Substitutions in a minibinder against a MaoC-like protein

The target is a MaoC-like domain-containing protein from Streptomycetaceae.

Target sequence: MSGTPDDGPTPPDLAVGQVLRERRVITAEDITAFADLAGDRGRHHLPDQGRAMAHGLLTASLATKIGGRLNFIARRMGWEFLRPVWSGDTITAEVTVRALHEVRSGTGVEFDIEILNQDGETVLRGDSSGVIRG

Starting binder sequence: DLLVLILDVADELGILRFKLEVYREGDNEIAIIETENQTIKIFATKRGINVVRITRDGDKWAYLLRDDAELREFLLRVLREDS

Predicted starting complex, target first:
Amino acid sequence: MSGTPDDGPTPPDLAVGQVLRERRVITAEDITAFADLAGDRGRHHLPDQGRAMAHGLLTASLATKIGGRLNFIARRMGWEFLRPVWSGDTITAEVTVRALHEVRSGTGVEFDIEILNQDGETVLRGDSSGVIRG
Amino acid sequence: DLLVLILDVADELGILRFKLEVYREGDNEIAIIETENQTIKIFATKRGINVVRITRDGDKWAYLLRDDAELREFLLRVLREDS
Repeated sequence: MSGTPDDGPTPPDLAVGQVLRERRVITAEDITAFADLAGDRGRHHLPDQGRAMAHGLLTASLATKIGGRLNFIARRMGWEFLRPVWSGDTITAEVTVRALHEVRSGTGVEFDIEILNQDGETVLRGDSSGVIRG
Repeated sequence: DLLVLILDVADELGILRFKLEVYREGDNEIAIIETENQTIKIFATKRGINVVRITRDGDKWAYLLRDDAELREFLLRVLREDS
């Protein structure tokens, strides 16, 4: 007998409470390459310490990479940008399955998202709901 | 795509702390941007883009924009105070 919100078989790759992780070192070269790909619309930020600031899209992409691997189609995304990410930072995305439920088109999923830097500080907090098609 | 447009503007202006929520409803997109100084609600449809801006003082302004280019220019202007 299951006492969890899921109450039954989970999708093959997911369970409520499961944490999916991606980790990446963000380099100055990554930031330059991203800026070049985006057509130089972002800006390099060269603060007192000689480091560049990562674009918000680059940081967020670490979490959306996880969704892409699951064939997740978001219907709603919420993002809270809390701290800058600098060249040289290691960021870890932690995507937690908050809820699973059956829908006509597949499996409905709700995710909580947190991206932390190497010091354990949250740089981005988010959540998303949508569908994984089977 | 409102997510990409809004994040690109925030990156260009160097806005460090903000909240962004994006919803899809059929062919329409809805976004809510919250910064220390203002809330901007965007309702993008095939016919145009409706924007409601709520300032820190509680004043509410409504705008009708034609397309993504006008939206980008608008956001660059009003979000400058958050940079």

All structures and binding outcomes described here are computed predictions, and none comes from an experiment.

The first mutant carries L3I, D8Y, L20S and E21Q. In the starting binder, Leu3 touches target Met77, Asp8 touches target Arg41, Leu20 pairs its backbone with target Trp79, and Glu21 forms a salt bridge with target Arg76. The mutant is predicted to bind far more weakly. No reliable complex emerges, so the loss of a charge or of a hydrophobic side chain is only a possible cause.

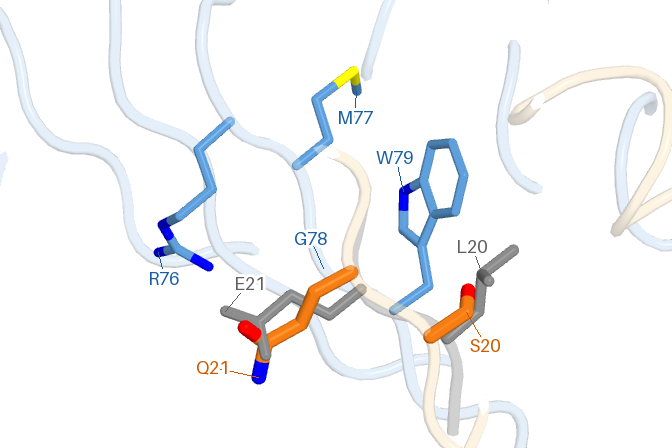
E21Q and L20S beside target Arg76 to Trp79, with old side chains gray, new ones orange and target residues blue. The close-ups each come from a single predicted structure, whose polar contacts are dashed; only those that persist from model to model count as bonds in the text.

The next mutant combines L16F, F18Y, Y23E and E36P. Binder Leu16, in a loop, touches target Met53; on the first strand, Phe18 and Tyr23 meet target Phe81 and Arg76, respectively; Glu36 has no lasting contact. Predicted binding is about unchanged, and the starting design remains the parent sequence. Phe16 shifts to target Arg83 and Pro84, Tyr18 keeps the old contacts, and Glu23 forms a salt bridge with target Arg75, all without net benefit.

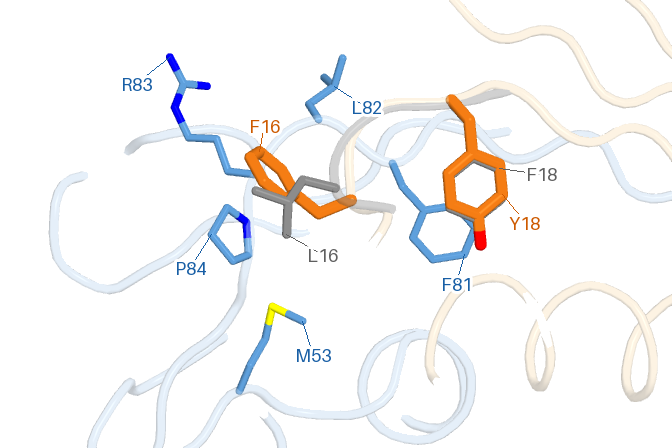
L16F and F18Y with target Met53 and Phe81 to Pro84.

L7I, L16V, F18Y and N37H revisit positions 16 and 18, and also alter Leu7, which lies in the first helix against target Leu57 and Phe81, and the noncontacting Asn37. This mutant is expected to be a stronger binder and becomes the parent sequence. Ile7 adds target Gly56, Val16 meets target Arg83 and Pro84, and binder Asp11 gains a hydrogen bond to the target's Leu57 backbone. The helix may sit more snugly, although no single substitution can be credited.

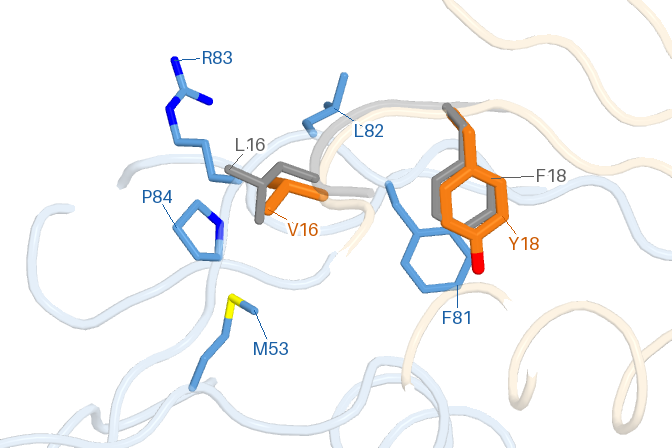
L16V and F18Y with target Met53 and Phe81 to Pro84.

L3M and W61F replace the helical leucine touching target Met77 and a tryptophan without steady target contact. The mutant is predicted to bind more tightly, and both substitutions enter the parent sequence. Met3 reaches target Trp79 as well as Met77, plausibly because its flexible chain extends farther across this hydrophobic patch. Phe61 makes no lasting contact, but could contribute indirectly.

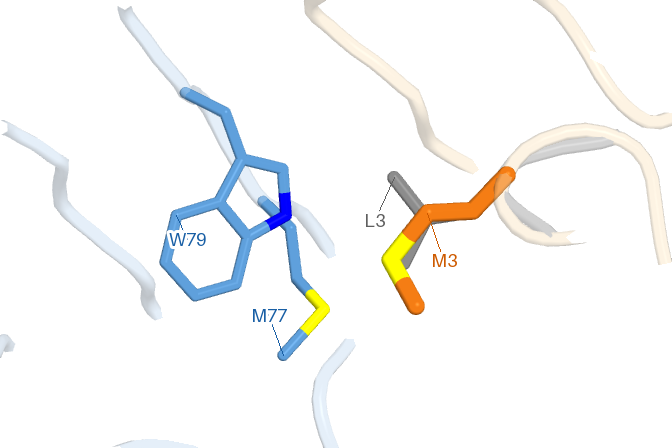
L3M with target Met77 and Trp79.

M3F, I7P, V16A and E21V change two helix contacts, the salt-bridging glutamate, and Val16, which now lies against target Met53, Arg83 and Pro84. The mutant scores below the parent sequence. Phe3 loses target Trp79, Pro7 retains only target Leu57, Ala16 retains only target Pro84, and the salt bridge disappears. These losses probably add up, and proline may also distort the helix.

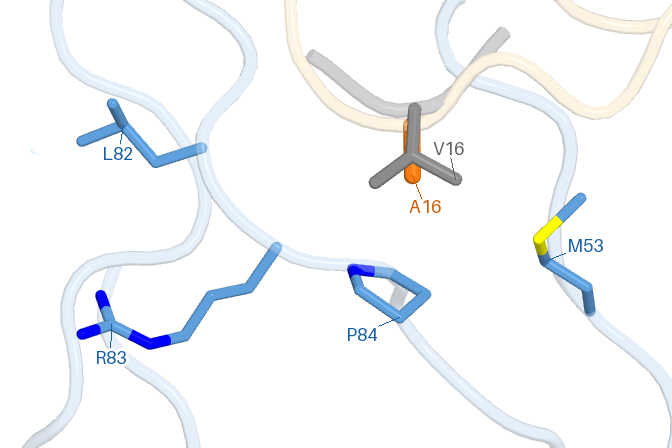
V16A with target Met53 and Leu82 to Pro84.

V16H, Y23R, E25D and I42V alter the same loop valine, the tyrosine against target Arg76, and two noncontacting strand residues. The result is a far poorer predicted binder. His16 loses target Met53, while Arg23 still touches Arg76. A polar ring may suit the loop site poorly, but these modest contact changes hardly explain so large a drop.

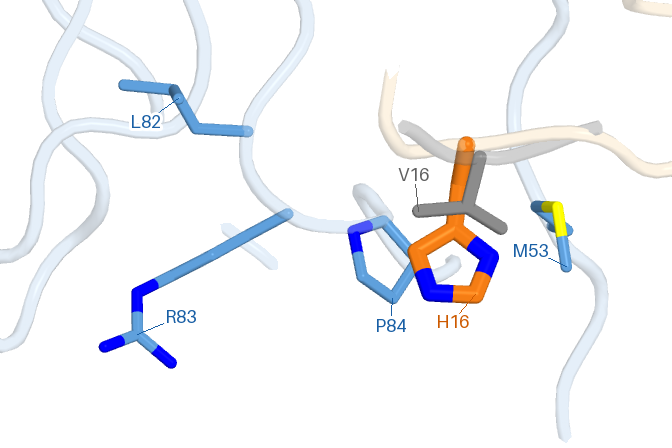
V16H with target Met53 and Leu82 to Pro84.

V16T and K19Q change the loop valine and binder Lys19, which rests against target Glu80. The mutant is expected to be a much weaker binder, and it cannot be placed reliably. Threonine puts a hydroxyl where valine has a methyl, and glutamine removes a positive charge beside an acid; either could be costly.

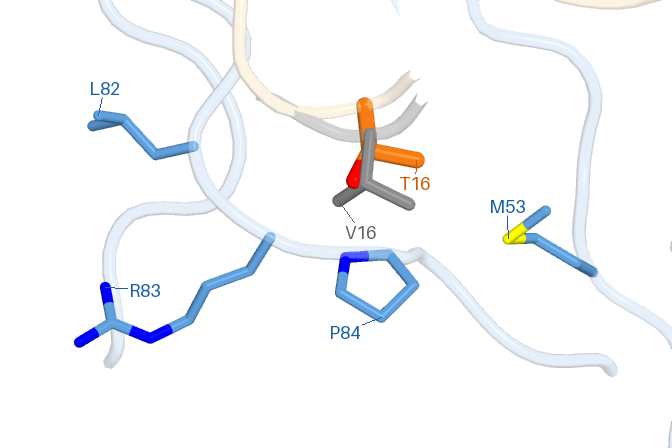
V16T superimposed on the parent complex, near target Met53, Arg83 and Pro84.

M3V and Y18A shorten the binder side chains that cover target Met77, Trp79 and Phe81. The mutant scores far below the parent sequence. Val3 no longer reaches Trp79, and Ala18 keeps its backbone hydrogen bond to Phe81 but loses the side-chain contact. Strand pairing apparently needs hydrophobic packing alongside it.

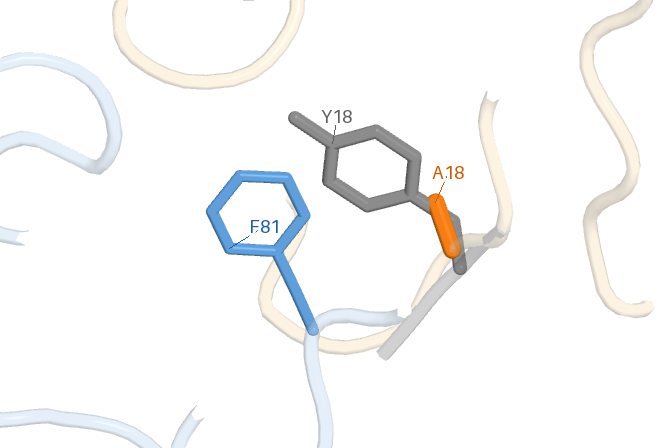
Y18A with target Phe81.

D11T, K19V, V22Q and Y23W come next. Binder Asp11 touches target His55 and hydrogen-bonds to target His44 and His45 through its backbone, and to the backbone of target Gly56 and Leu57 through its side chain. The other three residues meet target Glu80, Met77 and Arg76. The mutant is predicted to bind more weakly. Those strand contacts persist, but Thr11 holds only His55 and Gly56. A carboxylate probably fits better here, at the start of a target helix, where backbone amides typically need acceptors.

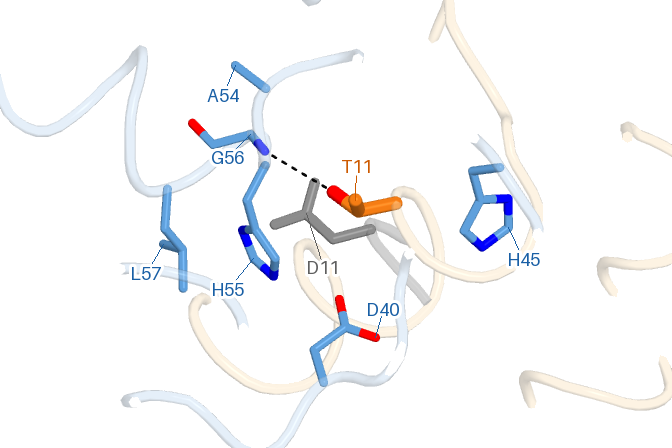
D11T with target Asp40, His45 and Ala54 to Leu57.

M3V, D11L, Y18R and V22I alter that aspartate, the side chains against target Trp79 and Phe81, and the valine paired with target Met77. This is a much poorer predicted binder, with no dependable binding geometry. A leucine side chain cannot accept hydrogen bonds, and arginine brings charge to an aromatic contact, so several causes are plausible.

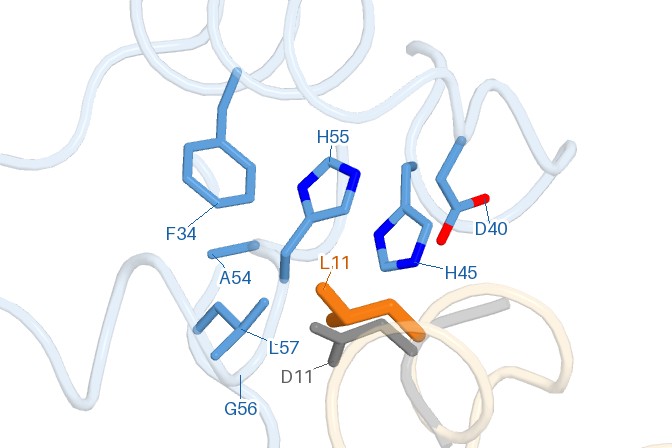
D11L superimposed on the parent complex, near target Phe34, His45 and His55 to Leu57.

M3E, D11N, Y18F and E21R revisit three of those positions and the glutamate paired with target Arg76. The mutant scores far below the parent sequence, and its placement is uncertain. Likely liabilities are a charge on the hydrophobic patch, a neutral residue at position 11, and two arginines facing each other.

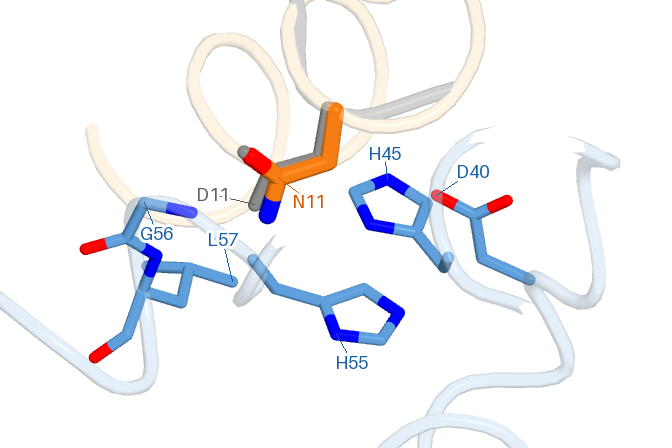
D11N superimposed on the parent complex, near target His45 and His55 to Leu57.

D8E and K19M change binder Asp8, now close to the like-charged target Asp40, and the lysine beside target Glu80. The mutant is predicted to bind far more weakly and yields no trustworthy complex. Glu8 retains the negative charge, while Met19, like Gln19 earlier, gives up the positive one. This suggests that the lysine matters, without isolating it.

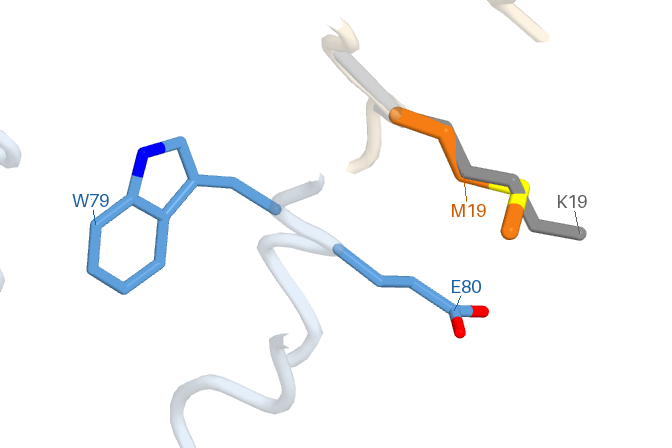
K19M superimposed on the parent complex, near target Trp79 and Glu80.

E21K and V22G affect the salt bridge to target Arg76 and the neighboring backbone pairing with target Met77. A much weaker binder is expected, and its contacts cannot be assigned. Lysine probably repels the arginine, and glycine may loosen the binder's strand.

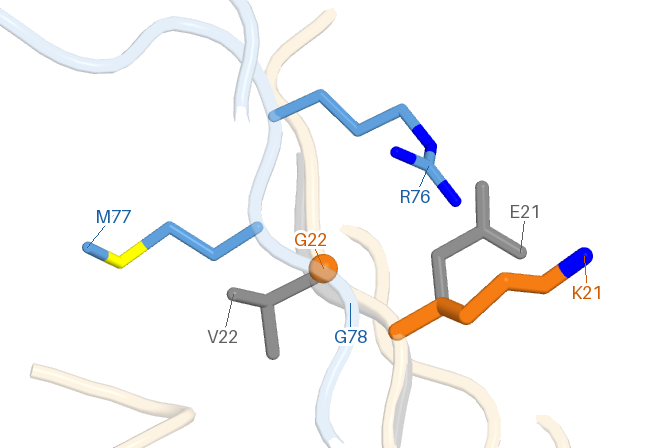
E21K and V22G superimposed on the parent complex, near target Arg76 to Gly78.

V16L, L20R, E21R and Y23M replace the loop valine, the leucine against target Trp79, and both residues touching target Arg76. The mutant scores well below the parent sequence, with no convincing bound arrangement. Two added positive charges near Arg76 seem likelier causes than the return to the original Leu16.

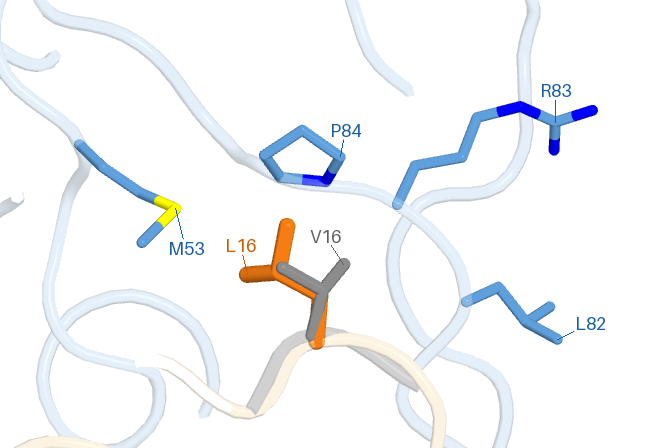
V16L superimposed on the parent complex, near target Met53, Arg83 and Pro84.

D8W, D11V, E21F and R24W replace the acids near target Asp40, His55 and Arg76, plus the arginine whose backbone pairs with target Arg75. The mutant is a far poorer predicted binder. Trp8 contacts target Phe34, Ala38, His55 and Leu57, and Trp24 spreads over target Ala74 to Met77. However, the hydrogen bonds at position 11 and the salt bridge vanish, and Met3 loses target Trp79. Added bulk seemingly cannot replace these specific interactions.

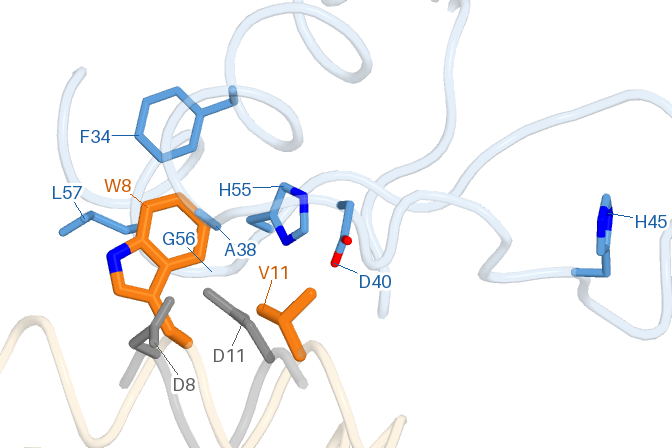
D11V and D8W with target Phe34, Ala38, Asp40, His45 and His55 to Leu57.

I7M and D67N change the isoleucine against target Gly56, Leu57 and Phe81, and a noncontacting loop residue. The mutant scores about level with the parent sequence, which is retained. Met7 trades target Gly56 for Trp79, suggesting that the site accepts more than one aliphatic shape.

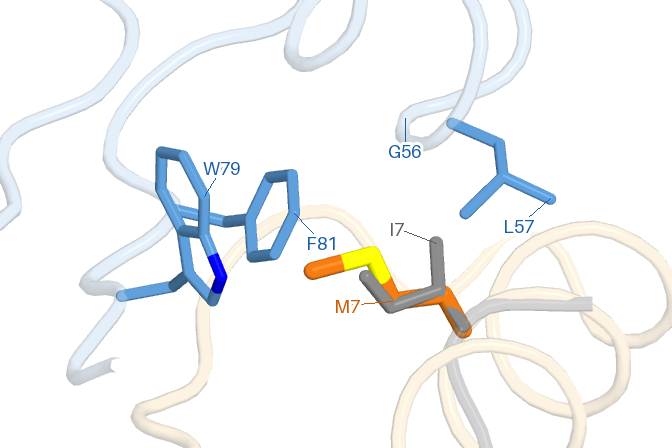
I7M with target Gly56, Leu57, Trp79 and Phe81.

Among the residues changed by Y23R, E25D, I30V and D57E, only Tyr23 steadily touches the target, at Arg76. The mutant is expected to be a weaker binder. Arg23 keeps that contact but brings like charges together. Repulsion is possible, as are indirect effects of the other three substitutions.

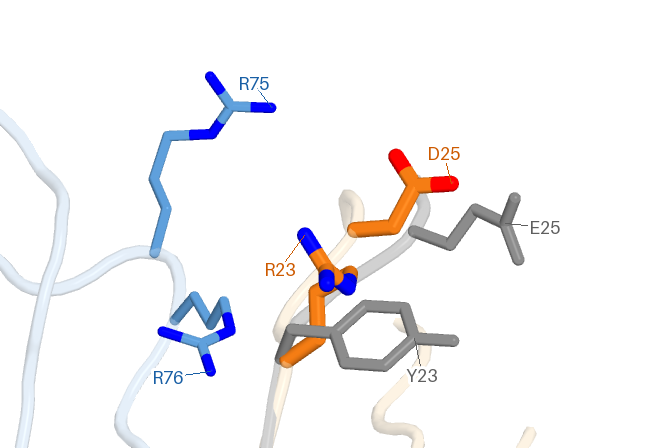
Y23R and E25D with target Arg75 and Arg76.

D8G, Y23R, I33V and K41E replace the aspartate near target Asp40, the same tyrosine, and two noncontacting strand residues. The mutant is predicted to bind more tightly and becomes the parent sequence. Gly8 only grazes target Asp40 and Leu57, and Arg23 lies against target Arg76. Relief of repulsion between the aspartates is a reasonable explanation; Y23R, also present in two poorer mutants, may simply be carried along.

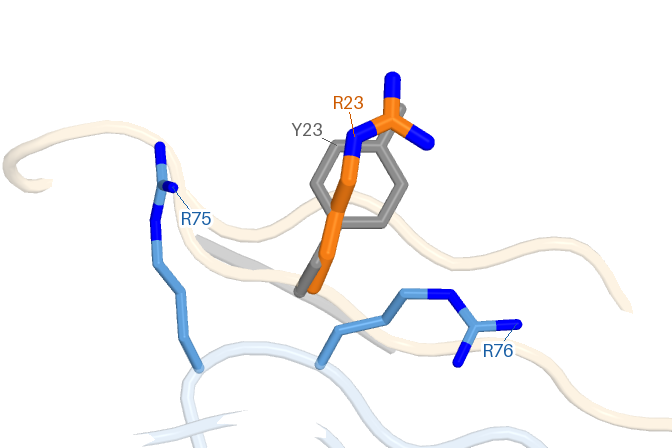
Y23R with target Arg75 and Arg76.

V4L, L20Y, V22L and R24D alter a helix residue that brushes target Leu57 and three strand residues paired with target Trp79, Met77 and Arg75. The mutant scores far below the new parent sequence. All three pairings survive, while Leu4 settles against Leu57 and Tyr20 against Met77, so the contacts do not account for the loss.

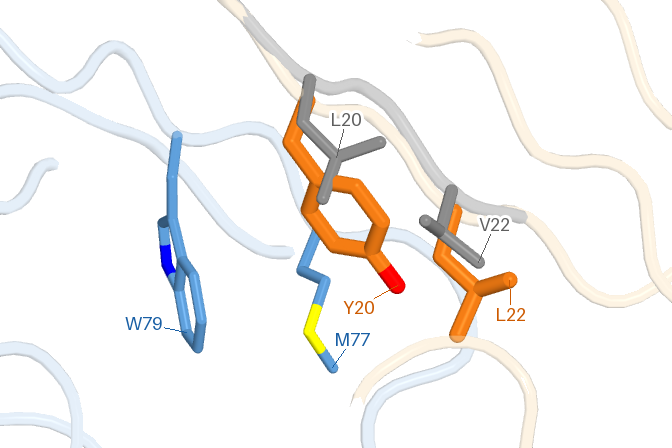
L20Y and V22L with target Met77 and Trp79.

The best design is therefore the one carrying L3M, L7I, D8G, L16V, F18Y, Y23R, I33V, N37H, K41E and W61F. It is a far better predicted binder than the start, with a confidently modelled interface.

Final sequence: DLMVLIIGVADELGIVRYKLEVRREGDNEIAIVETEHQTIEIFATKRGINVVRITRDGDKFAYLLRDDAELREFLLRVLREDS

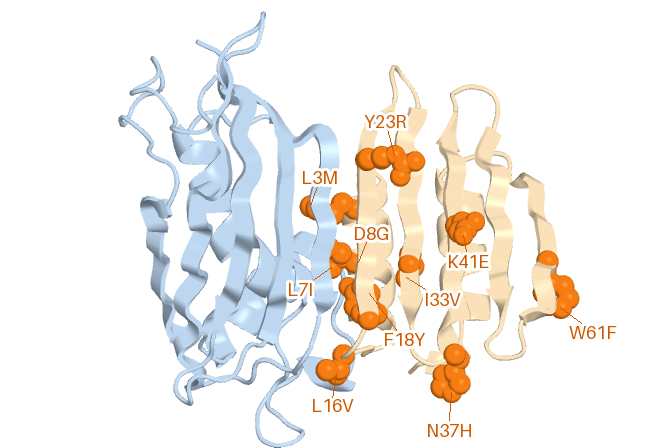
The final complex, with the target pale blue, the binder pale orange and side chains that differ from the start as orange spheres.

The predictions favor a binder strand whose positions 18, 20, 22 and 24 pair with the backbone of target Phe81, Trp79, Met77 and Arg75. Hydrophobic side chains support it: methionine at 3 reaching target Met77 and Trp79, isoleucine or methionine at 7 against target Leu57 and Phe81, valine at 16 near target Met53 and Pro84, and an aromatic ring at 18. The favored polar residues are Asp11 for the backbone of target Gly56 and Leu57, Lys19 beside target Glu80, and Glu21 opposite target Arg76, with glycine rather than an acid at 8.

Although the evidence comes from combined substitutions, the predictions argue against removing or reversing those three charges, shortening residues 3 and 18, placing polar side chains at 16 or 20, and putting proline in the contact helix or glycine in the pairing strand. Larger side chains that add contacts do not by themselves ensure tighter predicted binding.